Side-chain replacements in a nanobody against an AraC-type domain

The starting design is a 118-residue nanobody that lies along a strand and adjoining loop of its target, an AraC-type arabinose-binding/dimerisation domain-containing protein from Mycobacteriales. All structures and outcomes described here are predictions, and none comes from an experiment.

Target sequence: MEGRERDLDSNLVALPPDGGIGMHTGPDLDVLVHVLSGSGQLSTEEGIINLHPGALLWLPRRSRRQFTAGPEGLQYLTVHQRRQALALEPAVPQGS

Starting design: EVQLVESGGGLVQPGGSLRLSCTASGMIFSNSSRGWYRQAPGNQRELAATIFHDGTINYADSVKGRFTISRDKNTVYLQMNSLKPEDTAVYYCHLLEISSGEEVDQYWGQGTQVTVSS

Predicted structure:
Amino acid sequence: MEGRERDLDSNLVALPPDGGIGMHTGPDLDVLVHVLSGSGQLSTEEGIINLHPGALLWLPRRSRRQFTAGPEGLQYLTVHQRRQALALEPAVPQGS
Amino acid sequence: EVQLVESGGGLVQPGGSLRLSCTASGMIFSNSSRGWYRQAPGNQRELAATIFHDGTINYADSVKGRFTISRDKNTVYLQMNSLKPEDTAVYYCHLLEISSGEEVDQYWGQGTQVTVSS
């Protein structure tokens, strides 16, 4: 018998034409974004990124972001680590 | 679970006015946007107006100057003035909410018919 815990969570987001998500702070987890269809813009602390199918982007934990869909809408996949109860690896040292 | 209840649609003559209302039950407004979309027969659903959490508003070009979106707590309104036959459509209330895990929850009303005809 084989038990496997899921390490990743994913979400499919479909924004309607010209829709959007207002500027917000992301989770305390890094988020991978993969654009499936449509067009739009991603506004980040470092600038604006145009979104097209096939785009693959990394959003650092707790970074601010805003999504705006283009005239055909925007469909994208998000993937991030599933948060699990206290199974963290120790010793990720914080250097300078 | 969020439930959206729309009202205010109907039949009106060209040049007339209607006010749509959409009340959300159980909603939490931390990172949400509210909006109105419309769909005429044979067309895709299109934006009419959106109001974001920070108060920023976006109107479709076709309704600018004639429609006004506003909100009061859990209710969003669309004041439609100077209505034209091309405004005839089913109007859908839209709520978009983002959770702590970057999950996006979206809710749509069942739609209210607006008919502009003489």
């Amino acid at each position: 018998m084989e038990g496997r815990e899921r390490d990743l969570d994913s979400n499919l987001v479909a924004l309607p034409p010209d829709g959007g998500i207002g500027m917000h702070t992301g989770p305390d987890l890094d988020v991978l974004v993969h654009v499936l269809s449509g067009s739009g813009q991603l506004s980040t602390e470092e600038g604006i990124i145009n979104l097209h199918p096939g785009a693959l982007l990394w959003l650092p934990r707790r970074s601010r972001r805003q999504f705006t869909a283009g005239p055909e809408g925007l469909q994208y996949l998000t993937v991030h680590q599933r948060r699990q109860a206290l199974a963290l690896e120790p010793a990720v040292p914080q250097g300078s | 679970e969020v439930q959206l209840v729309e009202s205010g649609g109907g039949l009106v003559q060209p040049g007339g006015s209607l006010r749509l209302s959409c009340t959300a039950s159980g909603m939490i407004f931390s990172n949400s946007s509210r909006g109105w979309y419309r769909q005429a027969p044979g067309n895709q659903r299109e934006l009419a107006a959106t109001i974001f959490h920070d108060g920023t508003i976006n109107y479709a070009d076709s309704v600018k100057g004639r429609f006004t979106i506003s909100r009061d707590k859990n209710t969003v309104y669309l004041q439609m003035n100077s209505l034209k036959p091309e405004d005839t459509a089913v109007y859908y209330c839209h709520l978009l909410e983002i959770s702590s895990g970057e999950e996006v929850d979206q809710y749509w009303g069942q739609g209210t018919q607006v008919t502009v005809s003489s």

Numbering is sequential along each chain, not by an antibody scheme. The binder's Tyr37, His94 and Trp108 surround target Pro16, while framework Leu47 meets target Asp18. Phe52 of CDR2 covers target Gly20, Ile21 and Gly22. In CDR3, Leu96 and Ile98 rest against target Ile21, with Ile98 also reaching His24. Binder Glu103 and Val104 lie against target Asn11 and Val13. Hydrogen bonds join the binder's Gly101 backbone to target His80, its Glu102 to His24, and its Gln106 to the Ala14 backbone.

All replacements are in the binder. Each mutant is built on and compared with the reference, the best design up to that point.

From what the model says, His53 to Asn with Glu102 to Asp likely enhances binding. In CDR2, His53 has no steady partner, whereas Asn53 hydrogen-bonds to the backbone of target Gly22 and Met23, and neighbouring Asp54 gains a bond to the Met23 backbone. Asp102 keeps the bond to target His24 and trades contact with Pro27 for a salt bridge to Arg65. Either site could account for the gain, and both replacements enter the reference.

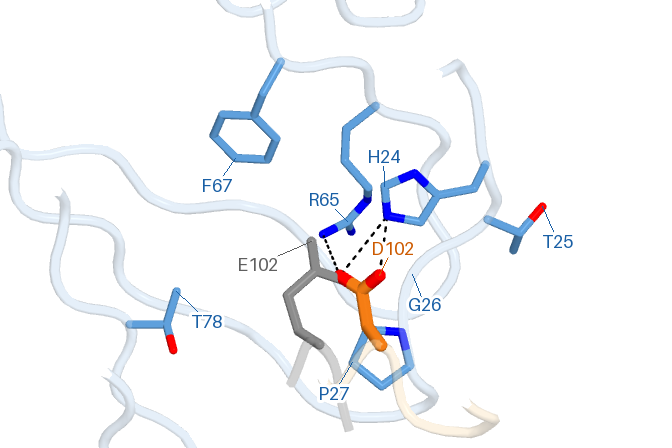
Binder Glu102 to Asp near target His24, Pro27 and Arg65, with the old side chain gray, the new one orange and target residues blue. The close-ups each come from a single predicted structure, whose polar contacts are dashed; the text counts only contacts that most of the models share.

According to the prediction, Asp102 to Gln makes the binder worse at holding the target. The neutral amide lies against target Pro27 but loses the His24 hydrogen bond and the Arg65 salt bridge. Binder Asp54 also releases target Met23, although Tyr37 gains a bond to the target's Pro17 backbone. This single replacement suggests that negative charge matters at position 102.

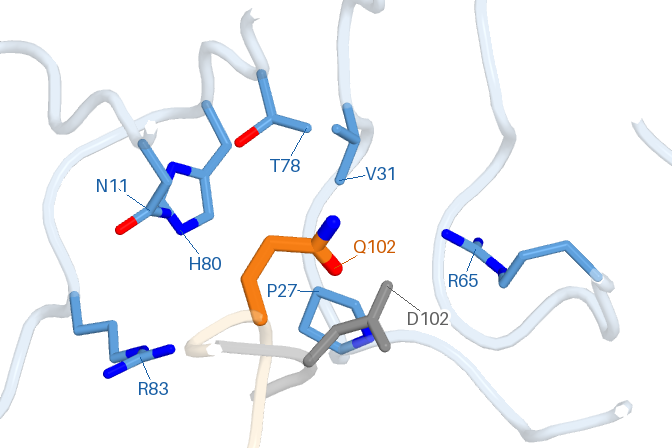
Asp102 to Gln, with target Pro27, Arg65 and His80.

The predicted binding verdict for Leu96 to Lys with Asp102 to Thr is a large decline. The model cannot place this mutant reliably, so its contacts are unknown. Lysine puts a charge where leucine meets the hydrophobic target Ile21, and threonine lacks the charge that pairs with target Arg65. Either could be responsible.

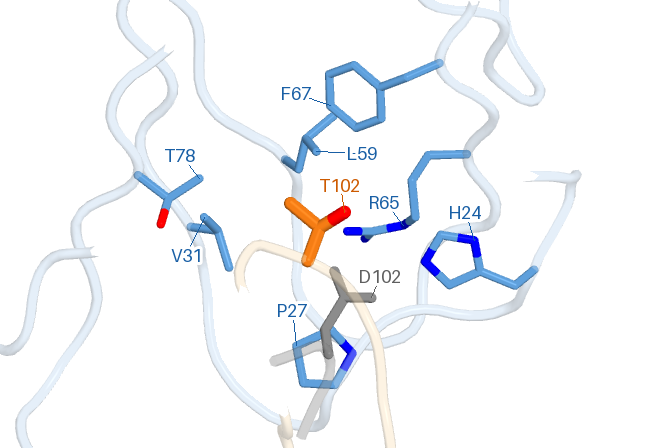
Asp102 to Thr, with target His24, Pro27 and Arg65.

Grafting Asn31 to Ser and Gln106 to Phe onto the reference greatly loosens its predicted grip, and no dependable binding position emerges. Asn31 of CDR1 only grazes target His24 in the reference, while Gln106 hydrogen-bonds to the target's Ala14 backbone. A phenylalanine side chain cannot make that bond, which makes it the likelier cause, though it is not tested alone.

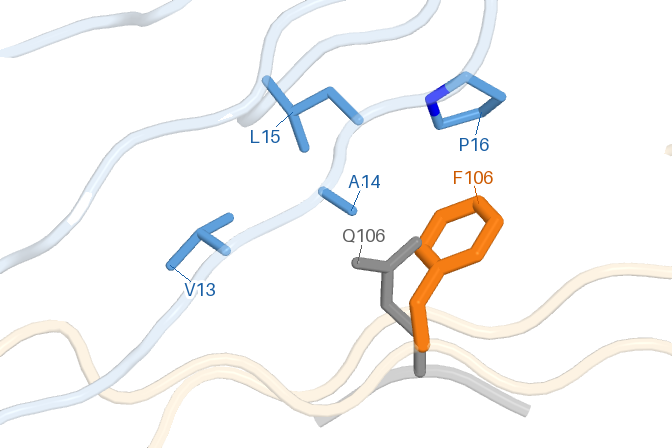
Gln106 to Phe, with target Val13, Ala14, Leu15 and Pro16.

Against the target, the mutant carrying Gly101 to Phe and Gln106 to Arg is predicted to perform far worse than the reference. Its placement is again uncertain. Gly101 sits at the margin of target Pro27 and Arg83, where a rigid ring may fit poorly. Arginine can donate hydrogen bonds, but its length and charge may not suit the spot beside target Ala14.

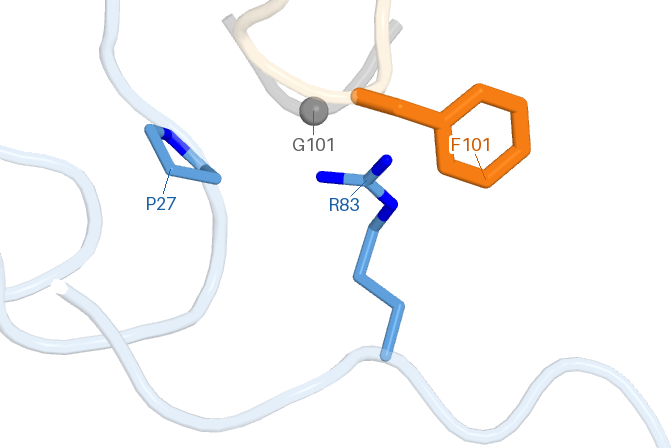
Gly101 to Phe, with target Pro27 and Arg83.

Following Asp54 to Ser and Leu96 to Ile, the binder is expected to bind more weakly. Ser54 gives up the contact with target Gly22 and the bond to the Met23 backbone. Ile96 only skims target Leu15, Gly20 and Ile21, whereas leucine sits firmly against Ile21. Isoleucine is similarly hydrophobic but branches nearer the backbone, so shape may matter here.

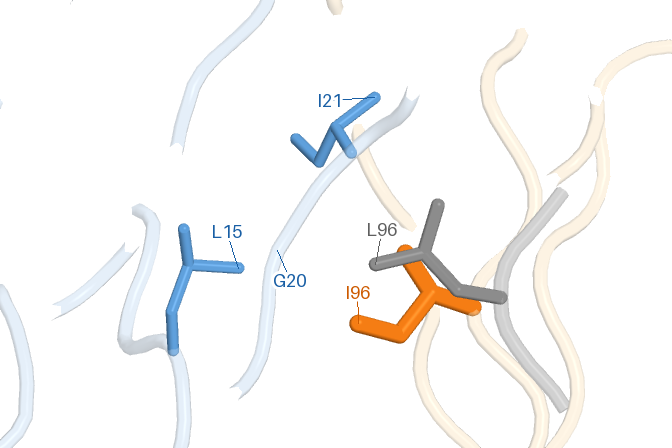
Leu96 to Ile, with target Leu15, Gly20 and Ile21.

The model indicates that Asn58 to Lys likely strengthens binding. This CDR2 asparagine makes only glancing contact with target Asp18, while the longer lysine hydrogen-bonds to that residue's backbone. A positive charge near an acidic residue may also help, although no salt bridge appears in this structure. Lys58 joins Asn53 and Asp102 in the reference.

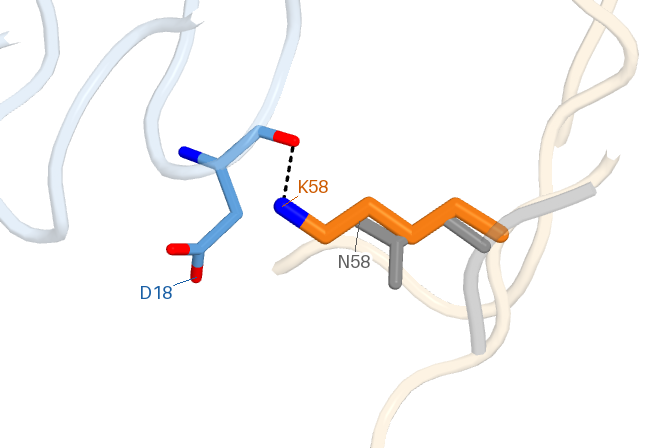
Asn58 to Lys, with target Asp18.

Together, Asp54 to Gly, Leu96 to Phe and Ser100 to Gly make the binder much worse at holding the target, according to the prediction. Gly54 loses target Gly22 and Met23, and Gly100 loses a faint contact with target Arg83. Phe96 lies against target Leu15, Pro16 and Gly20 instead of Ile21, and binder Glu103 leaves target Asn11. New bonds from binder Tyr37 to the backbone of target Pro17 and Gly19, and a salt bridge from Lys58 to target Asp18, do not compensate. The added glycines may also make their loops too flexible.

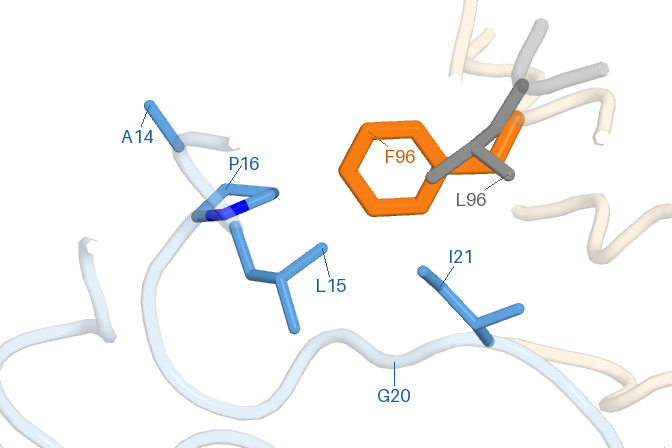
Leu96 to Phe, with target Leu15, Pro16, Gly20 and Ile21.

For Lys58 to Ala, His94 to Phe and Gly101 to Thr, the computed verdict is much poorer binding. Ala58 no longer reaches target Asp18, and Phe94 fails to keep the histidine's contact with target Pro16. Thr101 retains the backbone bond that glycine makes to target His80 in this reference. Binder Ser33 and Tyr37 gain bonds to the target backbone, but Phe52 releases target Gly19 and Asp54 loses its bond to Met23. The contacts implicate positions 58 and 94 more than 101.

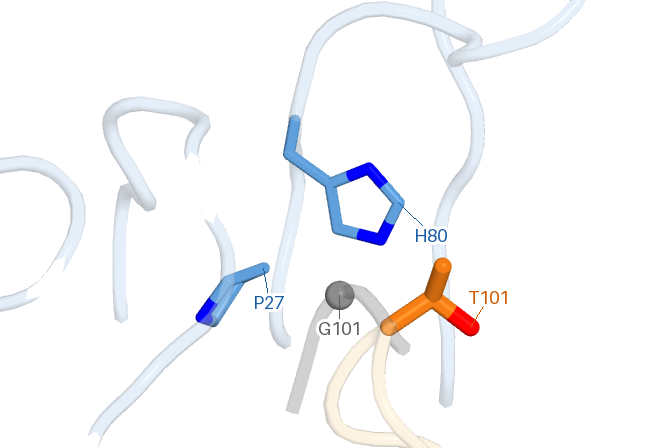
Gly101 to Thr, with target Pro27 and His80.

Introducing Asn53 to Thr and Asp54 to Glu is predicted to loosen the reference's grip sharply. Both new residues merely brush target Gly22 and Met23, and their backbone-directed hydrogen bonds disappear. Binder Tyr37 gains its bond to target Pro17 and Lys58 a salt bridge to target Asp18, without offsetting the loss. Because both replacements stay polar and glutamate keeps the charge, the exposed target backbone seems to require a particular side-chain geometry.

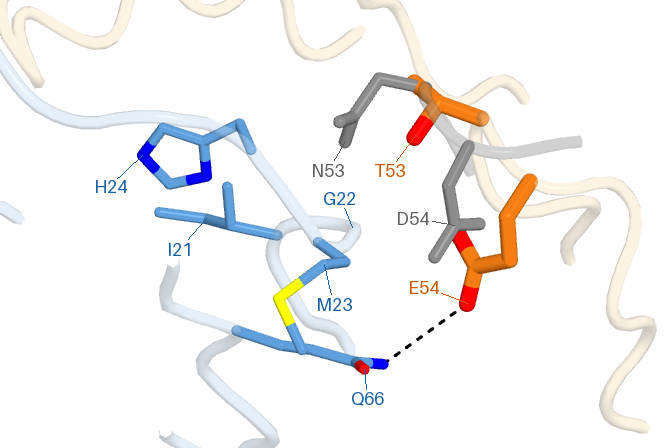
Asn53 to Thr and Asp54 to Glu, with target Gly22, Met23 and Gln66.

The mutant with Asn53 to Asp and Glu103 to Tyr performs far worse than the reference in the model. Tyr103 looks locally favorable, replacing a like-charge approach to target Asp9 with a hydrogen bond and lying against target Asn11 and His80. Asp53, however, loses the bonds to target Gly22 and Met23, binder Asp54 detaches from the same residues, and Phe52 leaves target Gly19. Aspartate lacks asparagine's donor group and puts a second negative charge beside Asp54, which may explain the disruption.

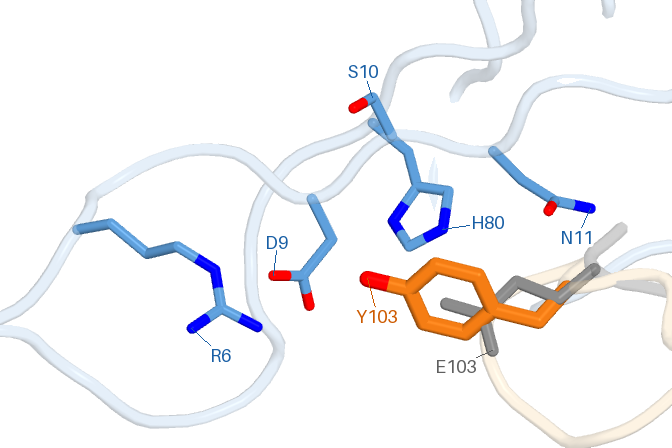
Glu103 to Tyr, with target Asp9, Asn11 and His80.

Following Gly101 to Leu, the binder is predicted to bind about as strongly as before. Leucine rests against target Arg83 but gives up the backbone bond to His80. Binder Asp102 sits closer against target His24, while Asn53 loses its bond to target Met23 and Glu103 its contact with Asn11. Gains and losses appear to cancel, and the reference keeps glycine.

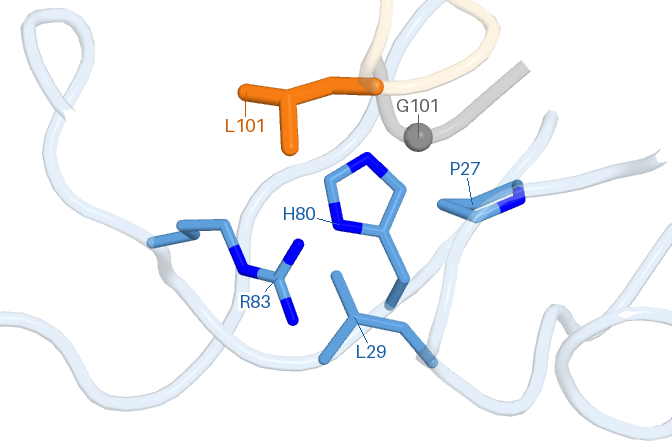
Gly101 to Leu, with target Pro27, His80 and Arg83.

From what the model says, combining Ser33 to Val, Gly101 to Leu and Gln106 to Asn likely enhances binding. In CDR1, Val33 brings a small hydrophobic group into light contact with target Gly20 and Ile21, where serine has no steady partner. Leu101 again trades target His80 for Arg83, and the shorter Asn106 keeps the bond to the target's Ala14 backbone. Binder Tyr37 bonds to target Pro17 and Asp102 closes on His24, while Asn53 releases Met23 and Ile98 leaves His24. Since Leu101 alone is neutral, the gain probably involves Val33, Asn106 or the combination. All three enter the reference.

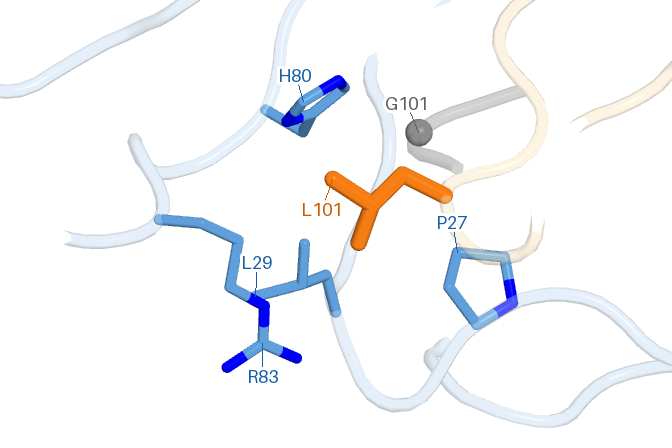
Gly101 to Leu, with target Leu29, His80 and Arg83.

According to the prediction, Phe29 to Pro, Glu103 to Tyr and Asn106 to Gln leave the binder worse at holding the target. Neither residue at position 29 has a steady target contact, though proline could reshape CDR1. Tyr103 again bonds to target Asp9 and meets Asn11 and His80, and Gln106 keeps the bond to target Ala14. Binder Tyr37 loses its bond to target Pro17, and Asp102 fits less closely against His24. The contacts do not single out a cause.

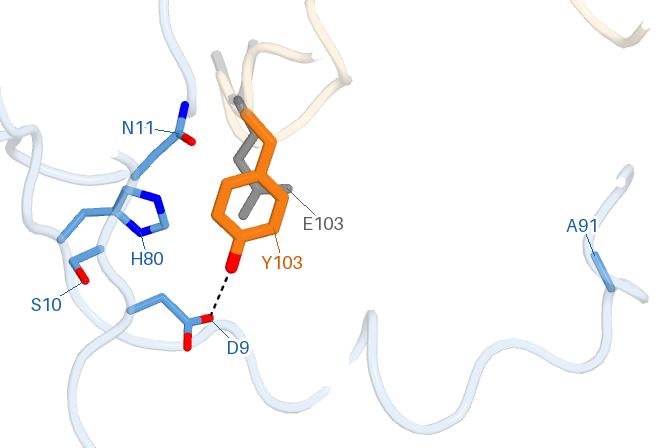
Glu103 to Tyr, with target Asp9, Asn11 and His80.

The predicted verdict for Asp102 to Glu with Tyr107 to Phe is essentially steady binding. Glutamate preserves the contacts with target His24 and Pro27 and the salt bridge to Arg65, while position 107 stays clear of the target. Binder Leu101 gains a backbone bond to target His80, and Leu96 slips off target Ile21. Either acid appears to serve at position 102 in this setting. The reference is unchanged.

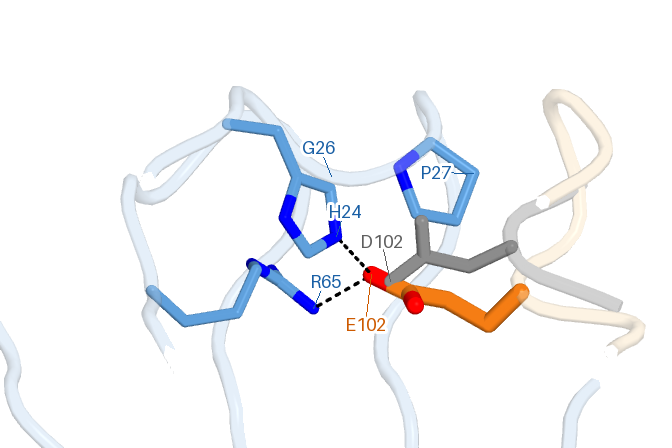
Asp102 to Glu, with target His24, Pro27 and Arg65.

Grafting Phe29 to Met, Leu101 to Ala and Asp102 to Glu onto the reference leaves its modelled grip about the same. Position 29 remains without a steady partner. Ala101 exchanges contact with target Arg83 for the backbone bond to His80, and Glu102 again keeps aspartate's interactions, although binder Leu96 loses target Ile21. The two arrangements at position 101 seem roughly equivalent, and the reference stands.

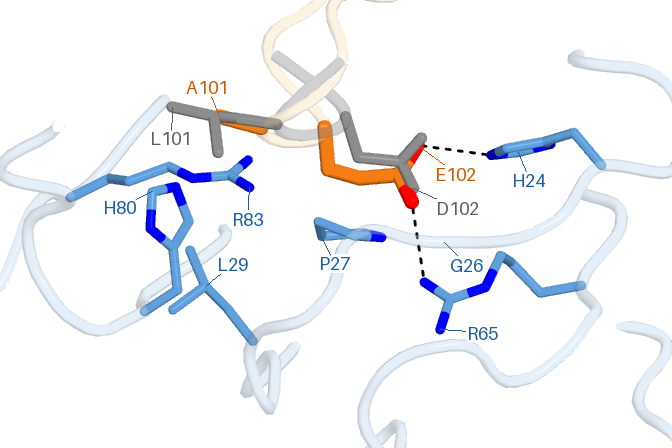
Asp102 to Glu and Leu101 to Ala, with target His24, Arg65, His80 and Arg83.

The mutant bearing Gly26 to Glu, Val33 to Lys and Lys58 to Val is predicted to perform far worse than the reference. The model finds no trustworthy arrangement for the complex. Lys33 would bring a long, charged side chain toward target Gly20 and Ile21, and a valine side chain cannot reproduce the bond from Lys58 to target Asp18. Gly26 has no steady target contact, so any effect there is presumably indirect.

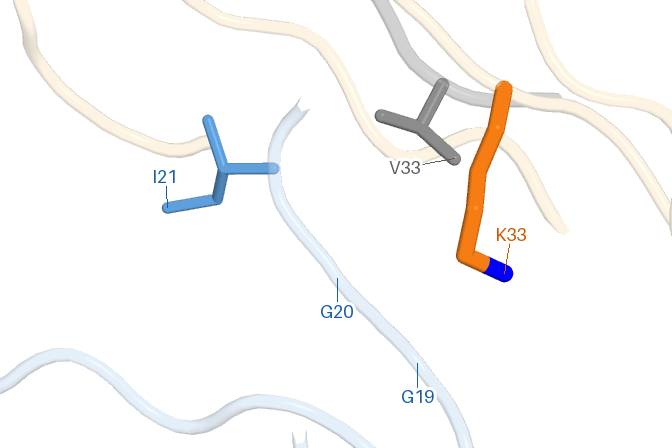
Val33 to Lys, with target Gly19, Gly20 and Ile21.

Following Asp54 to Asn, Ile98 to Ser and Ser100 to Leu, the binder is expected to bind more weakly, and it shifts on the target. Asn54 stays against target Gly22 but loses the bond to the Met23 backbone. The small, polar Ser98 hardly reaches target Ile21, and Leu100 only skirts target Thr25 and Pro27. Binder Asp102 draws back from target His24 and Pro27, while Tyr37 settles against Pro17. The losses at positions 54 and 98 are both plausible causes.

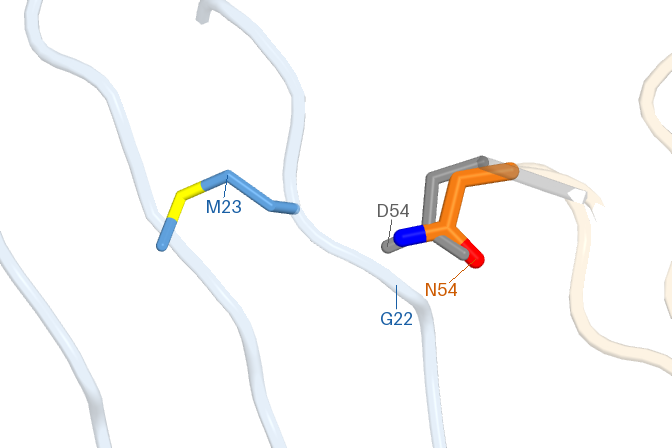
Asp54 to Asn, with target Gly22 and Met23.

The model indicates that Phe29 to Tyr, Lys58 to Ile and Asp102 to Glu likely diminish binding. Tyr29 stays off the target, and Ile58 loses the bond to the target's Asp18 backbone. Glu102 keeps aspartate's interactions and adds a backbone bond to target Asn11, while binder Phe52 gains contact with target Gly22 and Leu101 bonds to His80. As Glu102 is tolerated in the two similar mutants, losing Lys58 is the most plausible cause.

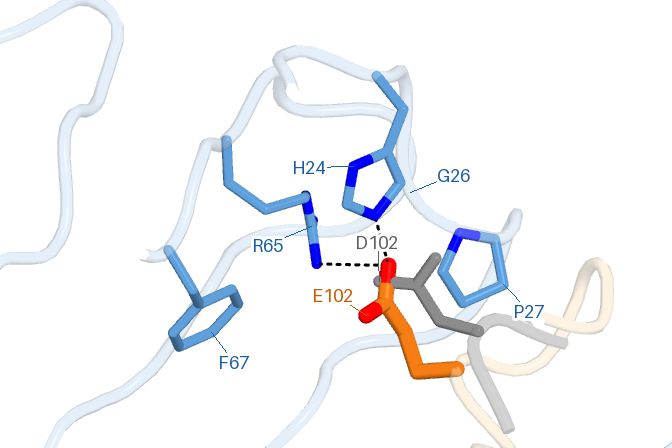
Asp102 to Glu, with target His24, Pro27 and Arg65.

The best design overall carries Ser33 to Val, His53 to Asn, Asn58 to Lys, Gly101 to Leu, Glu102 to Asp and Gln106 to Asn. It is predicted to bind far better than the starting design, and its interface is modelled with confidence.

Final design: EVQLVESGGGLVQPGGSLRLSCTASGMIFSNSVRGWYRQAPGNQRELAATIFNDGTIKYADSVKGRFTISRDKNTVYLQMNSLKPEDTAVYYCHLLEISSLDEVDNYWGQGTQVTVSS

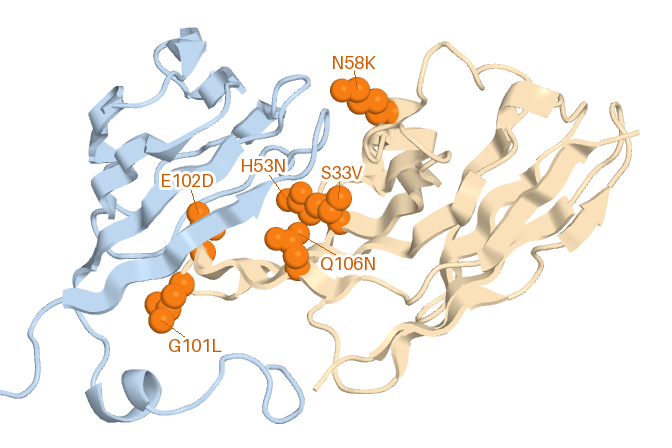
The whole final complex, with the target pale blue, the binder pale orange and the side chains that differ from the start as orange spheres.

The predictions favor a binder that pairs with the target's exposed backbone while covering its Pro16 and Ile21. Binder Tyr37, His94 and Trp108 enclose Pro16, Leu96 and Ile98 cover Ile21, and Phe52 spans target Gly19 and Gly20. The backbone bonds come from binder Asn53 to target Gly22, Asp54 to Met23, Lys58 to Asp18, Tyr37 to Pro17 and Asn106 to Ala14. Position 102 favors an acid, aspartate or glutamate, facing target His24 and Arg65. Position 101 accepts glycine, alanine or leucine, and a small hydrophobic residue appears to suit position 33.

The predictions argue against removing the charge at binder position 102, replacing Lys58 with a nonpolar residue, or altering the Asn53 and Asp54 pair even conservatively. They also disfavor lysine at 33 or 96, isoleucine or phenylalanine at 96, phenylalanine at 94, serine at 98, and phenylalanine or arginine at 106. Most of these cautions rest on mutants with several replacements, so the evidence from isolated changes is limited to the preference for aspartate over glutamine at 102, lysine over asparagine at 58, and the tolerance of leucine at 101.